# Minibinder design review: Immunity protein 26

The target is Immunity protein 26 from Paenibacillus.

Target sequence: MPKKKIESQMGDIFSIAIDDEKFCYGQIVGMDTIVIYDIVVNEGQSIEDITSSSIMFLVHTTDAYIEDGKWHLLGNAPVSENIEFPQYKTYTLDGYVIINHNSNKLRKENKVEETSLTGKKSYTPNVVEEAVKSKFIRNEETPFTQRFLYTK

Starting binder: SEEERKEYIEAIKKALELIKEVEKIVKKGEYSEKDMYKIVRTNAFVSNKLGVSLKEFHENIEEFKEIIGQ

Predicted starting complex, target first:
Amino acid sequence: MPKKKIESQMGDIFSIAIDDEKFCYGQIVGMDTIVIYDIVVNEGQSIEDITSSSIMFLVHTTDAYIEDGKWHLLGNAPVSENIEFPQYKTYTLDGYVIINHNSNKLRKENKVEETSLTGKKSYTPNVVEEAVKSKFIRNEETPFTQRFLYTK
Amino acid sequence: SEEERKEYIEAIKKALELIKEVEKIVKKGEYSEKDMYKIVRTNAFVSNKLGVSLKEFHENIEEFKEIIGQ
């Protein structure tokens, strides 16, 4: 039995089968952070064409489906330096801190609870799959799919 | 329902354990990457399982302890 591929890496490109004929594509762009590209195809696609597409979703999730092969690893590409990552706030029992997409502390802020920043929320890979199918196959615009939309 | 109440009580107990872990982190004064991840996941757990922010849970902690008999 061939061994499963080892751990996922920053910049890894993967495909998600969204129905019997169609695929979409994502990339690991941070710790527990992927983007889903705005491209849906019937056949394989080059990494260059995938990463040249617009970003549809930015979402926090684990790499479990990549590691178990449910999302197929295709290769690797540099993460675009033009991605605008959101910032978040998180409660530390002693106040709020502002964090980046990798959950690294950026600063403690006395008035963070008064900001419009939200908490960082992660989703399981199956929820991400449902969001992708809802958007690409069913063409739905619901509060559920809206929370994943990448905004510049 | 009886099952929902049981799950809610267990979530309160878990949240109290997680708060103790976060308290230890805060007392250190320096937050490693692992520490920050734990804090973020604790916030997510409380909001997802108890329907309140971690801040709200912490501010009302005695009321939650009373629900579980502590």

All structures and binding effects here are model predictions, not experimental findings.

## 1. Positions 33, 54 and 55

For the binder carrying glutamate 33 to glutamine, leucine 54 to phenylalanine and lysine 55 to glutamate, predicted association is favored over the starting design. In helix 2, Glu33 only grazes target Asn104, whereas neutral Gln33 packs against target Met31 and Asn104 and hydrogen-bonds to the Asn102 backbone. In helix 3, Phe54 keeps leucine's contacts with target Tyr91 and Leu93, now with an aromatic face. Glu55 keeps lysine's packing on target Tyr91 and Tyr96 and adds a hydrogen bond to Tyr96. Any of these could contribute, and the variant becomes the template, the design that further mutations build on.

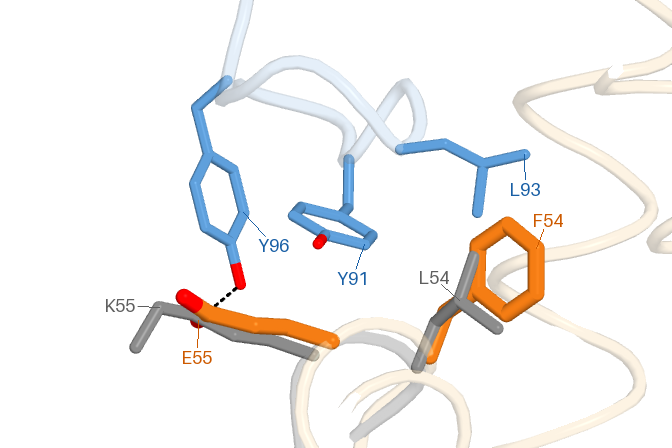
Lysine 55 to glutamate and leucine 54 to phenylalanine, with old side chains gray, new ones orange and target Tyr91, Leu93 and Tyr96 blue. In every panel, a dashed line is a polar contact in that particular model; the discussion ignores those that don't recur across predictions.

## 2. Positions 22, 31, 39 and 40

With valine 22 to threonine, tyrosine 31 to serine, isoleucine 39 to leucine and valine 40 to glutamine, the binder is predicted to bind far more loosely. No reliable pose emerges. In the template, Val22 of helix 1 rests on target Leu93, while in helix 2 Ile39 meets target Thr92 and Val40 meets Thr90 and Lys120. The binder's loop residue Tyr31 brushes target Thr92 and Lys105. Making both valines polar may weaken their packing. The template stays.

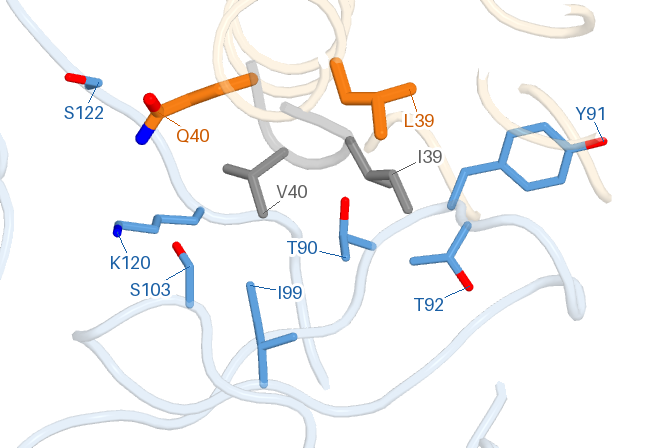
Valine 40 to glutamine and isoleucine 39 to leucine near target Thr90, Thr92 and Lys120.

## 3. Positions 26, 40 and 54

Applied to the template, valine 26 to isoleucine, valine 40 to isoleucine and phenylalanine 54 to tryptophan strongly disfavor predicted binding. Binder Val26 only skims target Thr92 and Asp94, but Val40 and Phe54 already pack against the target. All the replacements are larger, so crowding is plausible, though the pose is too uncertain to show it. None is kept.

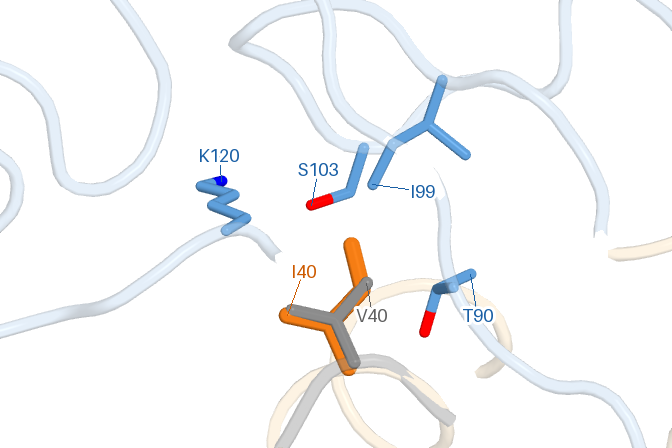
Valine 40 to isoleucine, overlaid on the template pose, near target Thr90 and Lys120.

## 4. Positions 22, 36 and 40

The combination of valine 22 to aspartate, methionine 36 to histidine and valine 40 to aspartate is highly unfavorable for predicted binding. Asp22 still touches target Leu93, placing a charge against a hydrocarbon side chain. His36 trades methionine's contacts with target Val97 and Lys105 for Thr90, Ile99 and Ser103. Asp40 holds no stable contact, despite the nearby target Lys120.

Elsewhere, binder Val26 gains packing on target Asp94, but binder Gln33 leaves target Asn104, binder Tyr37 loses its hydrogen bond to target Asp32, and binder Asn43 stops packing on target Tyr91. The disturbance thus appears to spread along helix 2. The template is retained.

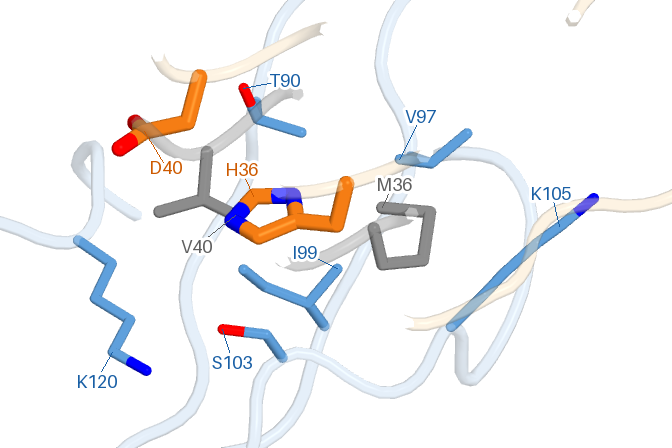
Methionine 36 to histidine and valine 40 to aspartate near target Thr90, Ile99, Lys105 and Lys120.

## 5. Positions 37, 40, 43 and 54

For the binder carrying tyrosine 37 to tryptophan, valine 40 to isoleucine, asparagine 43 to glutamate and phenylalanine 54 to histidine, predicted association is heavily disfavored. Its placement is unresolved. Template Tyr37 packs on target Met31 and hydrogen-bonds to Asp32, while Asn43 bonds to target Thr90 and the Tyr91 backbone. Tryptophan lacks the hydroxyl and glutamate cannot donate a hydrogen bond, so both sites may suffer. The variant is dropped.

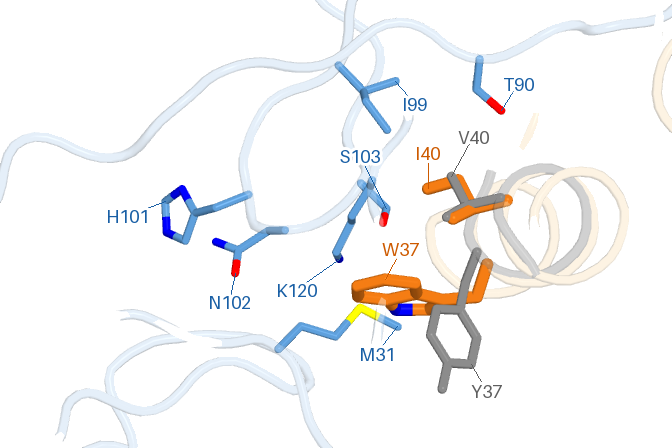
Valine 40 to isoleucine and tyrosine 37 to tryptophan, overlaid on the template pose, near target Met31, Thr90 and Lys120.

## 6. Positions 22, 33 and 55

Given valine 22 to arginine, glutamine 33 to leucine and glutamate 55 to aspartate, the binder is expected to hold the target much more weakly. There is no dependable pose. Leucine cannot reproduce Gln33's bond to the target Asn102 backbone, the shorter aspartate may not reach target Tyr96, and arginine brings bulk and charge toward target Leu93. The template stands.

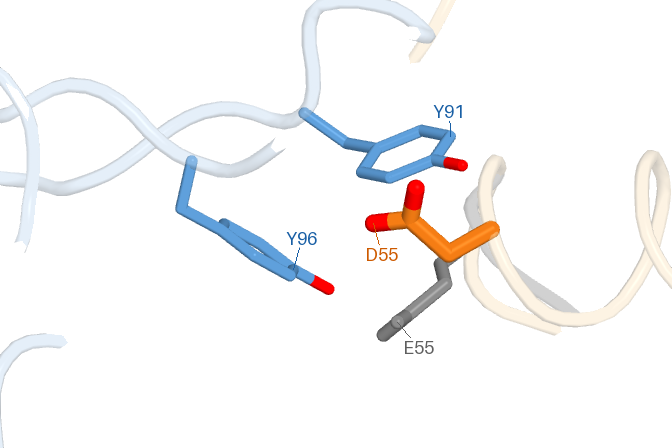
Glutamate 55 to aspartate, overlaid on the template pose, beside target Tyr91 and Tyr96.

## 7. Positions 31, 37 and 58

Applied to the template, tyrosine 31 to isoleucine, tyrosine 37 to valine and histidine 58 to arginine sharply reduce predicted binding. The complex cannot be modelled reliably. His58, in binder helix 3, hydrogen-bonds to target Tyr91 and packs against Tyr91 and Leu93, a fit that flexible arginine may not match. Valine also lacks Tyr37's means of bonding to target Asp32. Nothing carries forward.

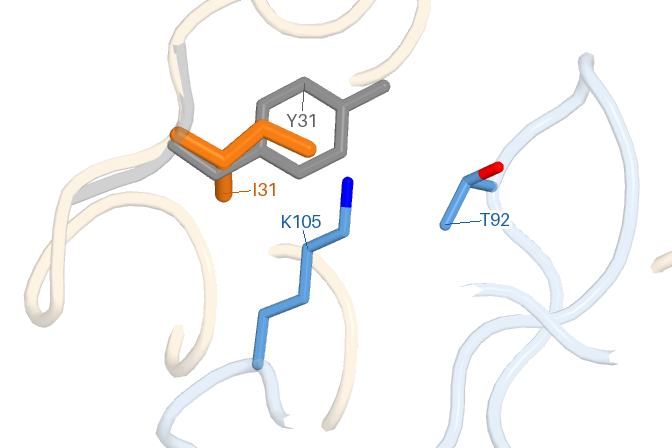
Tyrosine 31 to isoleucine, overlaid on the template pose, near target Thr92 and Lys105.

## 8. Positions 22, 33 and 43

Together, valine 22 to isoleucine, glutamine 33 to tryptophan and asparagine 43 to glutamate are very unfavorable for predicted binding. The pose is uncertain. Both replaced amides bond to the target's backbone, at Asn102 and Tyr91, and such bonds need a geometry that a bulky ring or a carboxylate may not supply. The template is unchanged.

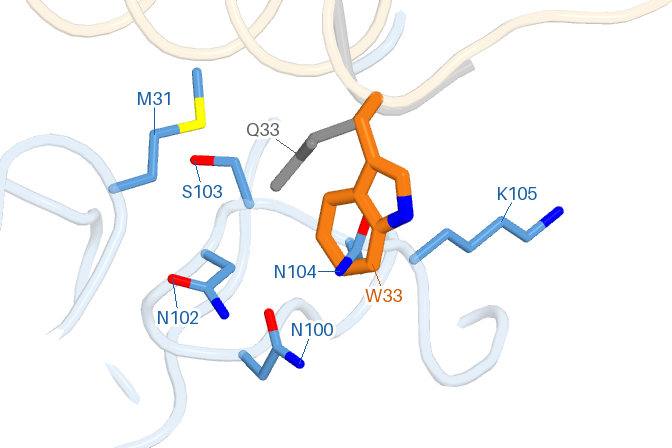
Glutamine 33 to tryptophan, overlaid on the template pose, near target Met31, Asn102 and Asn104.

## 9. Positions 22, 37, 39 and 54

For the binder carrying valine 22 to tyrosine, tyrosine 37 to phenylalanine, isoleucine 39 to leucine and phenylalanine 54 to lysine, modelled association falls far below the template's. No clear pose forms. Phe37 lacks the hydroxyl for target Asp32, while Tyr22 and Lys54 bring bulk and charge, respectively, toward target Leu93. Their effects cannot be separated, and all are discarded.

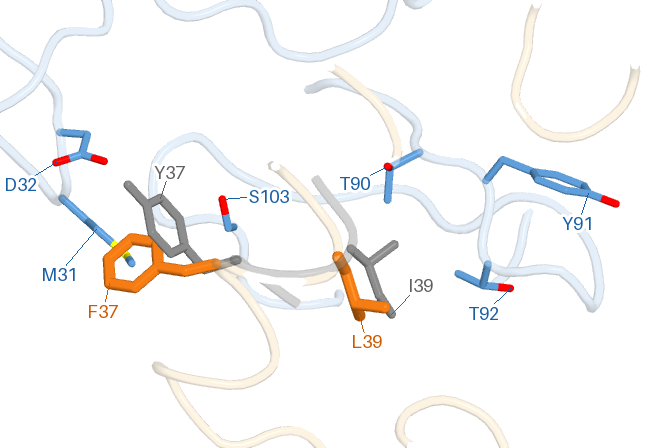
Tyrosine 37 to phenylalanine and isoleucine 39 to leucine, overlaid on the template pose, near target Met31, Asp32 and Thr92.

## 10. Positions 23, 37 and 58

With glutamate 23 to isoleucine, tyrosine 37 to leucine and histidine 58 to arginine, the binder is predicted to bind much more loosely. Its position is again uncertain. Template Glu23, in helix 1, packs on target Leu93, a reasonable partner for isoleucine. The likelier costs are losing binder Tyr37's bond to target Asp32 and His58's fit against target Tyr91. The template remains.

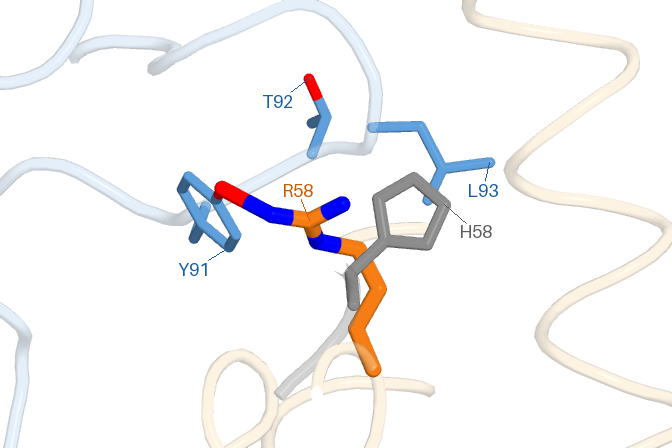
Histidine 58 to arginine beside target Tyr91 and Leu93.

## 11. Positions 31, 33, 54 and 55

Applied to the template, tyrosine 31 to asparagine, glutamine 33 to glutamate, phenylalanine 54 to tyrosine and glutamate 55 to alanine strongly disfavor computed binding. No trustworthy pose results. Position 33 reverts to a residue that made little contact, Ala55 cannot bond to target Tyr96, and Tyr54 adds a hydroxyl that may fit poorly near target Leu93. The variant is set aside.

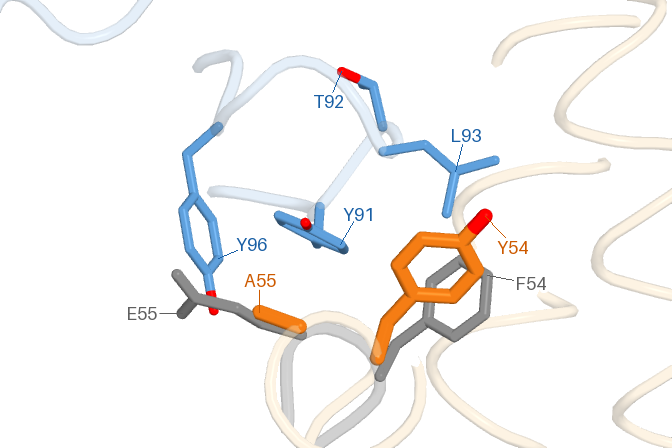
Glutamate 55 to alanine and phenylalanine 54 to tyrosine, overlaid on the template pose, near target Tyr91, Leu93 and Tyr96.

## 12. Positions 19, 33, 37 and 55

The set of isoleucine 19 to methionine, glutamine 33 to arginine, tyrosine 37 to tryptophan and glutamate 55 to valine is highly unfavorable for predicted binding. The pose is undetermined. Template Ile19, in helix 1, scarcely reaches target Leu93, so it has little contact to lose. The other mutations replace the hydrogen-bond partners of target Asn102, Asp32 and Tyr96, which probably matters more. The template holds.

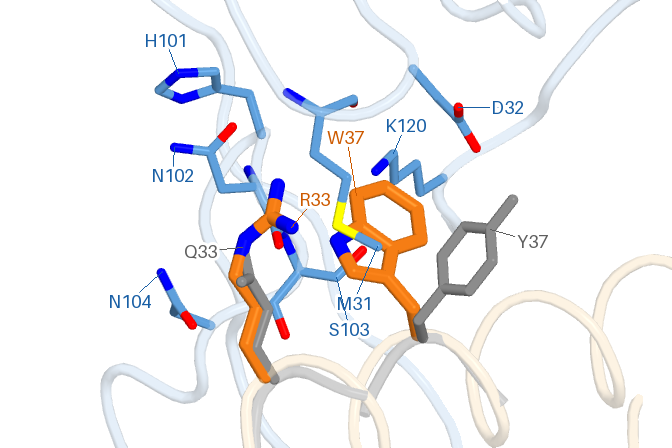
Tyrosine 37 to tryptophan and glutamine 33 to arginine, overlaid on the template pose, near target Met31, Asp32 and Asn102.

## 13. Positions 23, 33, 37 and 58

For the binder carrying glutamate 23 to aspartate, glutamine 33 to lysine, tyrosine 37 to glutamate and histidine 58 to lysine, predicted association is greatly disfavored. It has no well-defined pose. Glu37 may be repelled by target Asp32, and the lysines replace an amide and a ring that both pack and hydrogen-bond. Asp23 has less reach toward target Leu93. None is adopted.

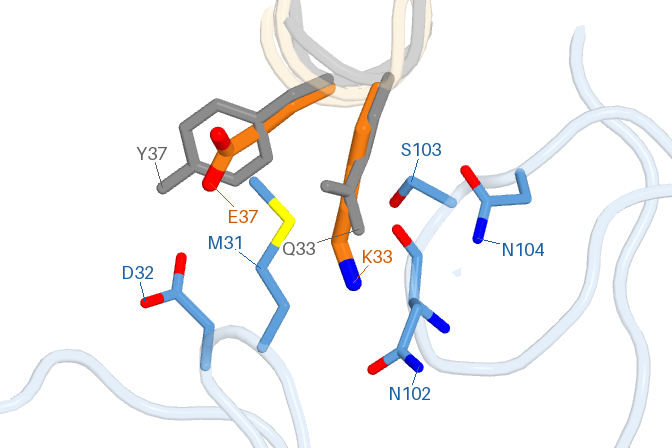
Glutamine 33 to lysine and tyrosine 37 to glutamate, overlaid on the template pose, near target Met31, Asp32 and Asn102.

## 14. Positions 22, 43, 54 and 55

Given valine 22 to proline, asparagine 43 to aspartate, phenylalanine 54 to tyrosine and glutamate 55 to tyrosine, the binder is expected to bind far less tightly. No credible pose appears. Proline may kink helix 1, and Asp43 keeps asparagine's shape but loses its hydrogen-bond donor near target Thr90 and Tyr91. The new tyrosines could crowd target Tyr91 and Tyr96. The template stays.

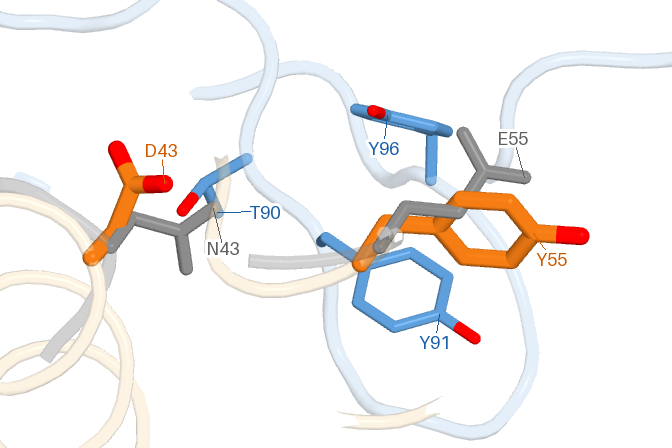
Glutamate 55 to tyrosine and asparagine 43 to aspartate, overlaid on the template pose, near target Thr90, Tyr91 and Tyr96.

## 15. Positions 22, 37 and 43

Applied to the template, valine 22 to isoleucine, tyrosine 37 to tryptophan and asparagine 43 to serine severely weaken predicted binding. Without a reliable pose, the cause is open. Serine may be too short to bridge target Thr90 and Tyr91, while the larger Ile22 and Trp37 may fit poorly against target Leu93 and Met31. These mutations are dropped.

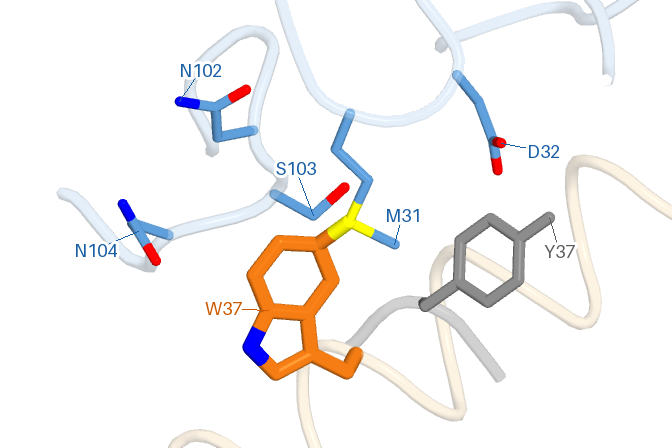
Tyrosine 37 to tryptophan near target Met31 and Asp32.

## 16. Positions 19, 23, 26 and 36

The combination of isoleucine 19 to methionine, glutamate 23 to isoleucine, valine 26 to asparagine and methionine 36 to isoleucine is favorable for predicted binding. Met19 turns a glancing contact with target Leu93 into packing, and Ile23 meets that leucine with a nonpolar side chain in place of a charged one. Asn26 hydrogen-bonds to the target Thr92 backbone, which valine's side chain cannot do. Ile36 keeps target Lys105 and exchanges Val97 for Ile99 and Ser103, while binder Gln33 loses its packing on target Asn104.

Met19 and Ile23 also appear in variants 12 and 10, suggesting that their companion mutations drive those losses. No single mutation can be credited here, and all four enter the template.

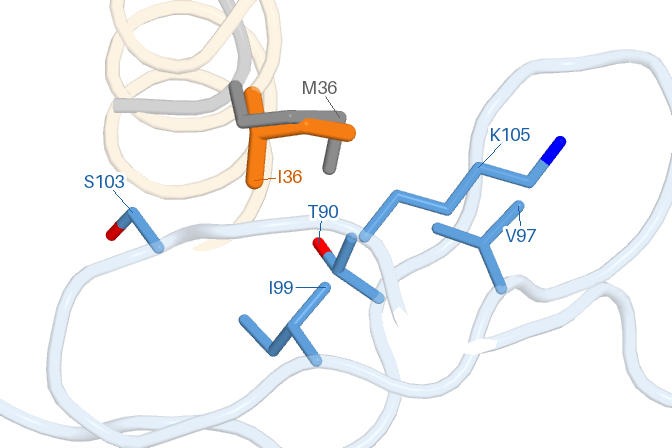
Methionine 36 to isoleucine near target Val97, Ile99, Ser103 and Lys105.

## The resulting design

Variant 16, which includes the mutations of variant 1, is the best overall. It is predicted to bind far better than the starting design, and its interface is modelled with confidence.

Final binder: SEEERKEYIEAIKKALELMKEVIKINKKGEYSQKDIYKIVRTNAFVSNKLGVSFEEFHENIEEFKEIIGQ

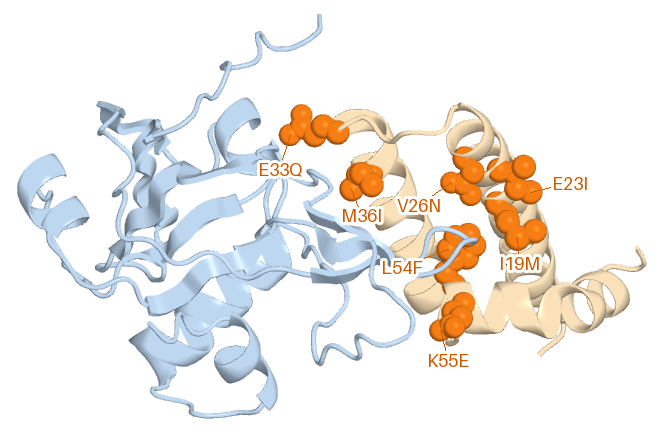
The final complex, with the target pale blue, the binder pale orange and side chains that differ from the start as orange spheres.

## What the predictions favor

Because mutations always come in groups, these preferences are inferences. The predictions favor a nonpolar cluster of binder Met19, Val22, Ile23 and Phe54 around target Leu93. Compact, branched side chains suit binder positions 36, 39 and 40, facing target Ile99, Thr92 and Thr90.

They also favor well-matched hydrogen-bond partners. The amides of binder Asn26, Gln33 and Asn43 engage the target backbone at Thr92, Asn102 and Tyr91. Binder Tyr37 pairs with target Asp32, Glu55 with target Tyr96, and His58 with target Tyr91.

The predictions argue against charge or extra bulk at binder positions 22, 40 and 54, and against replacing Tyr37, Asn43 or His58. Every variant altering one of those three, or Val22 or Val40, fares far worse, even when the substitution is conservative.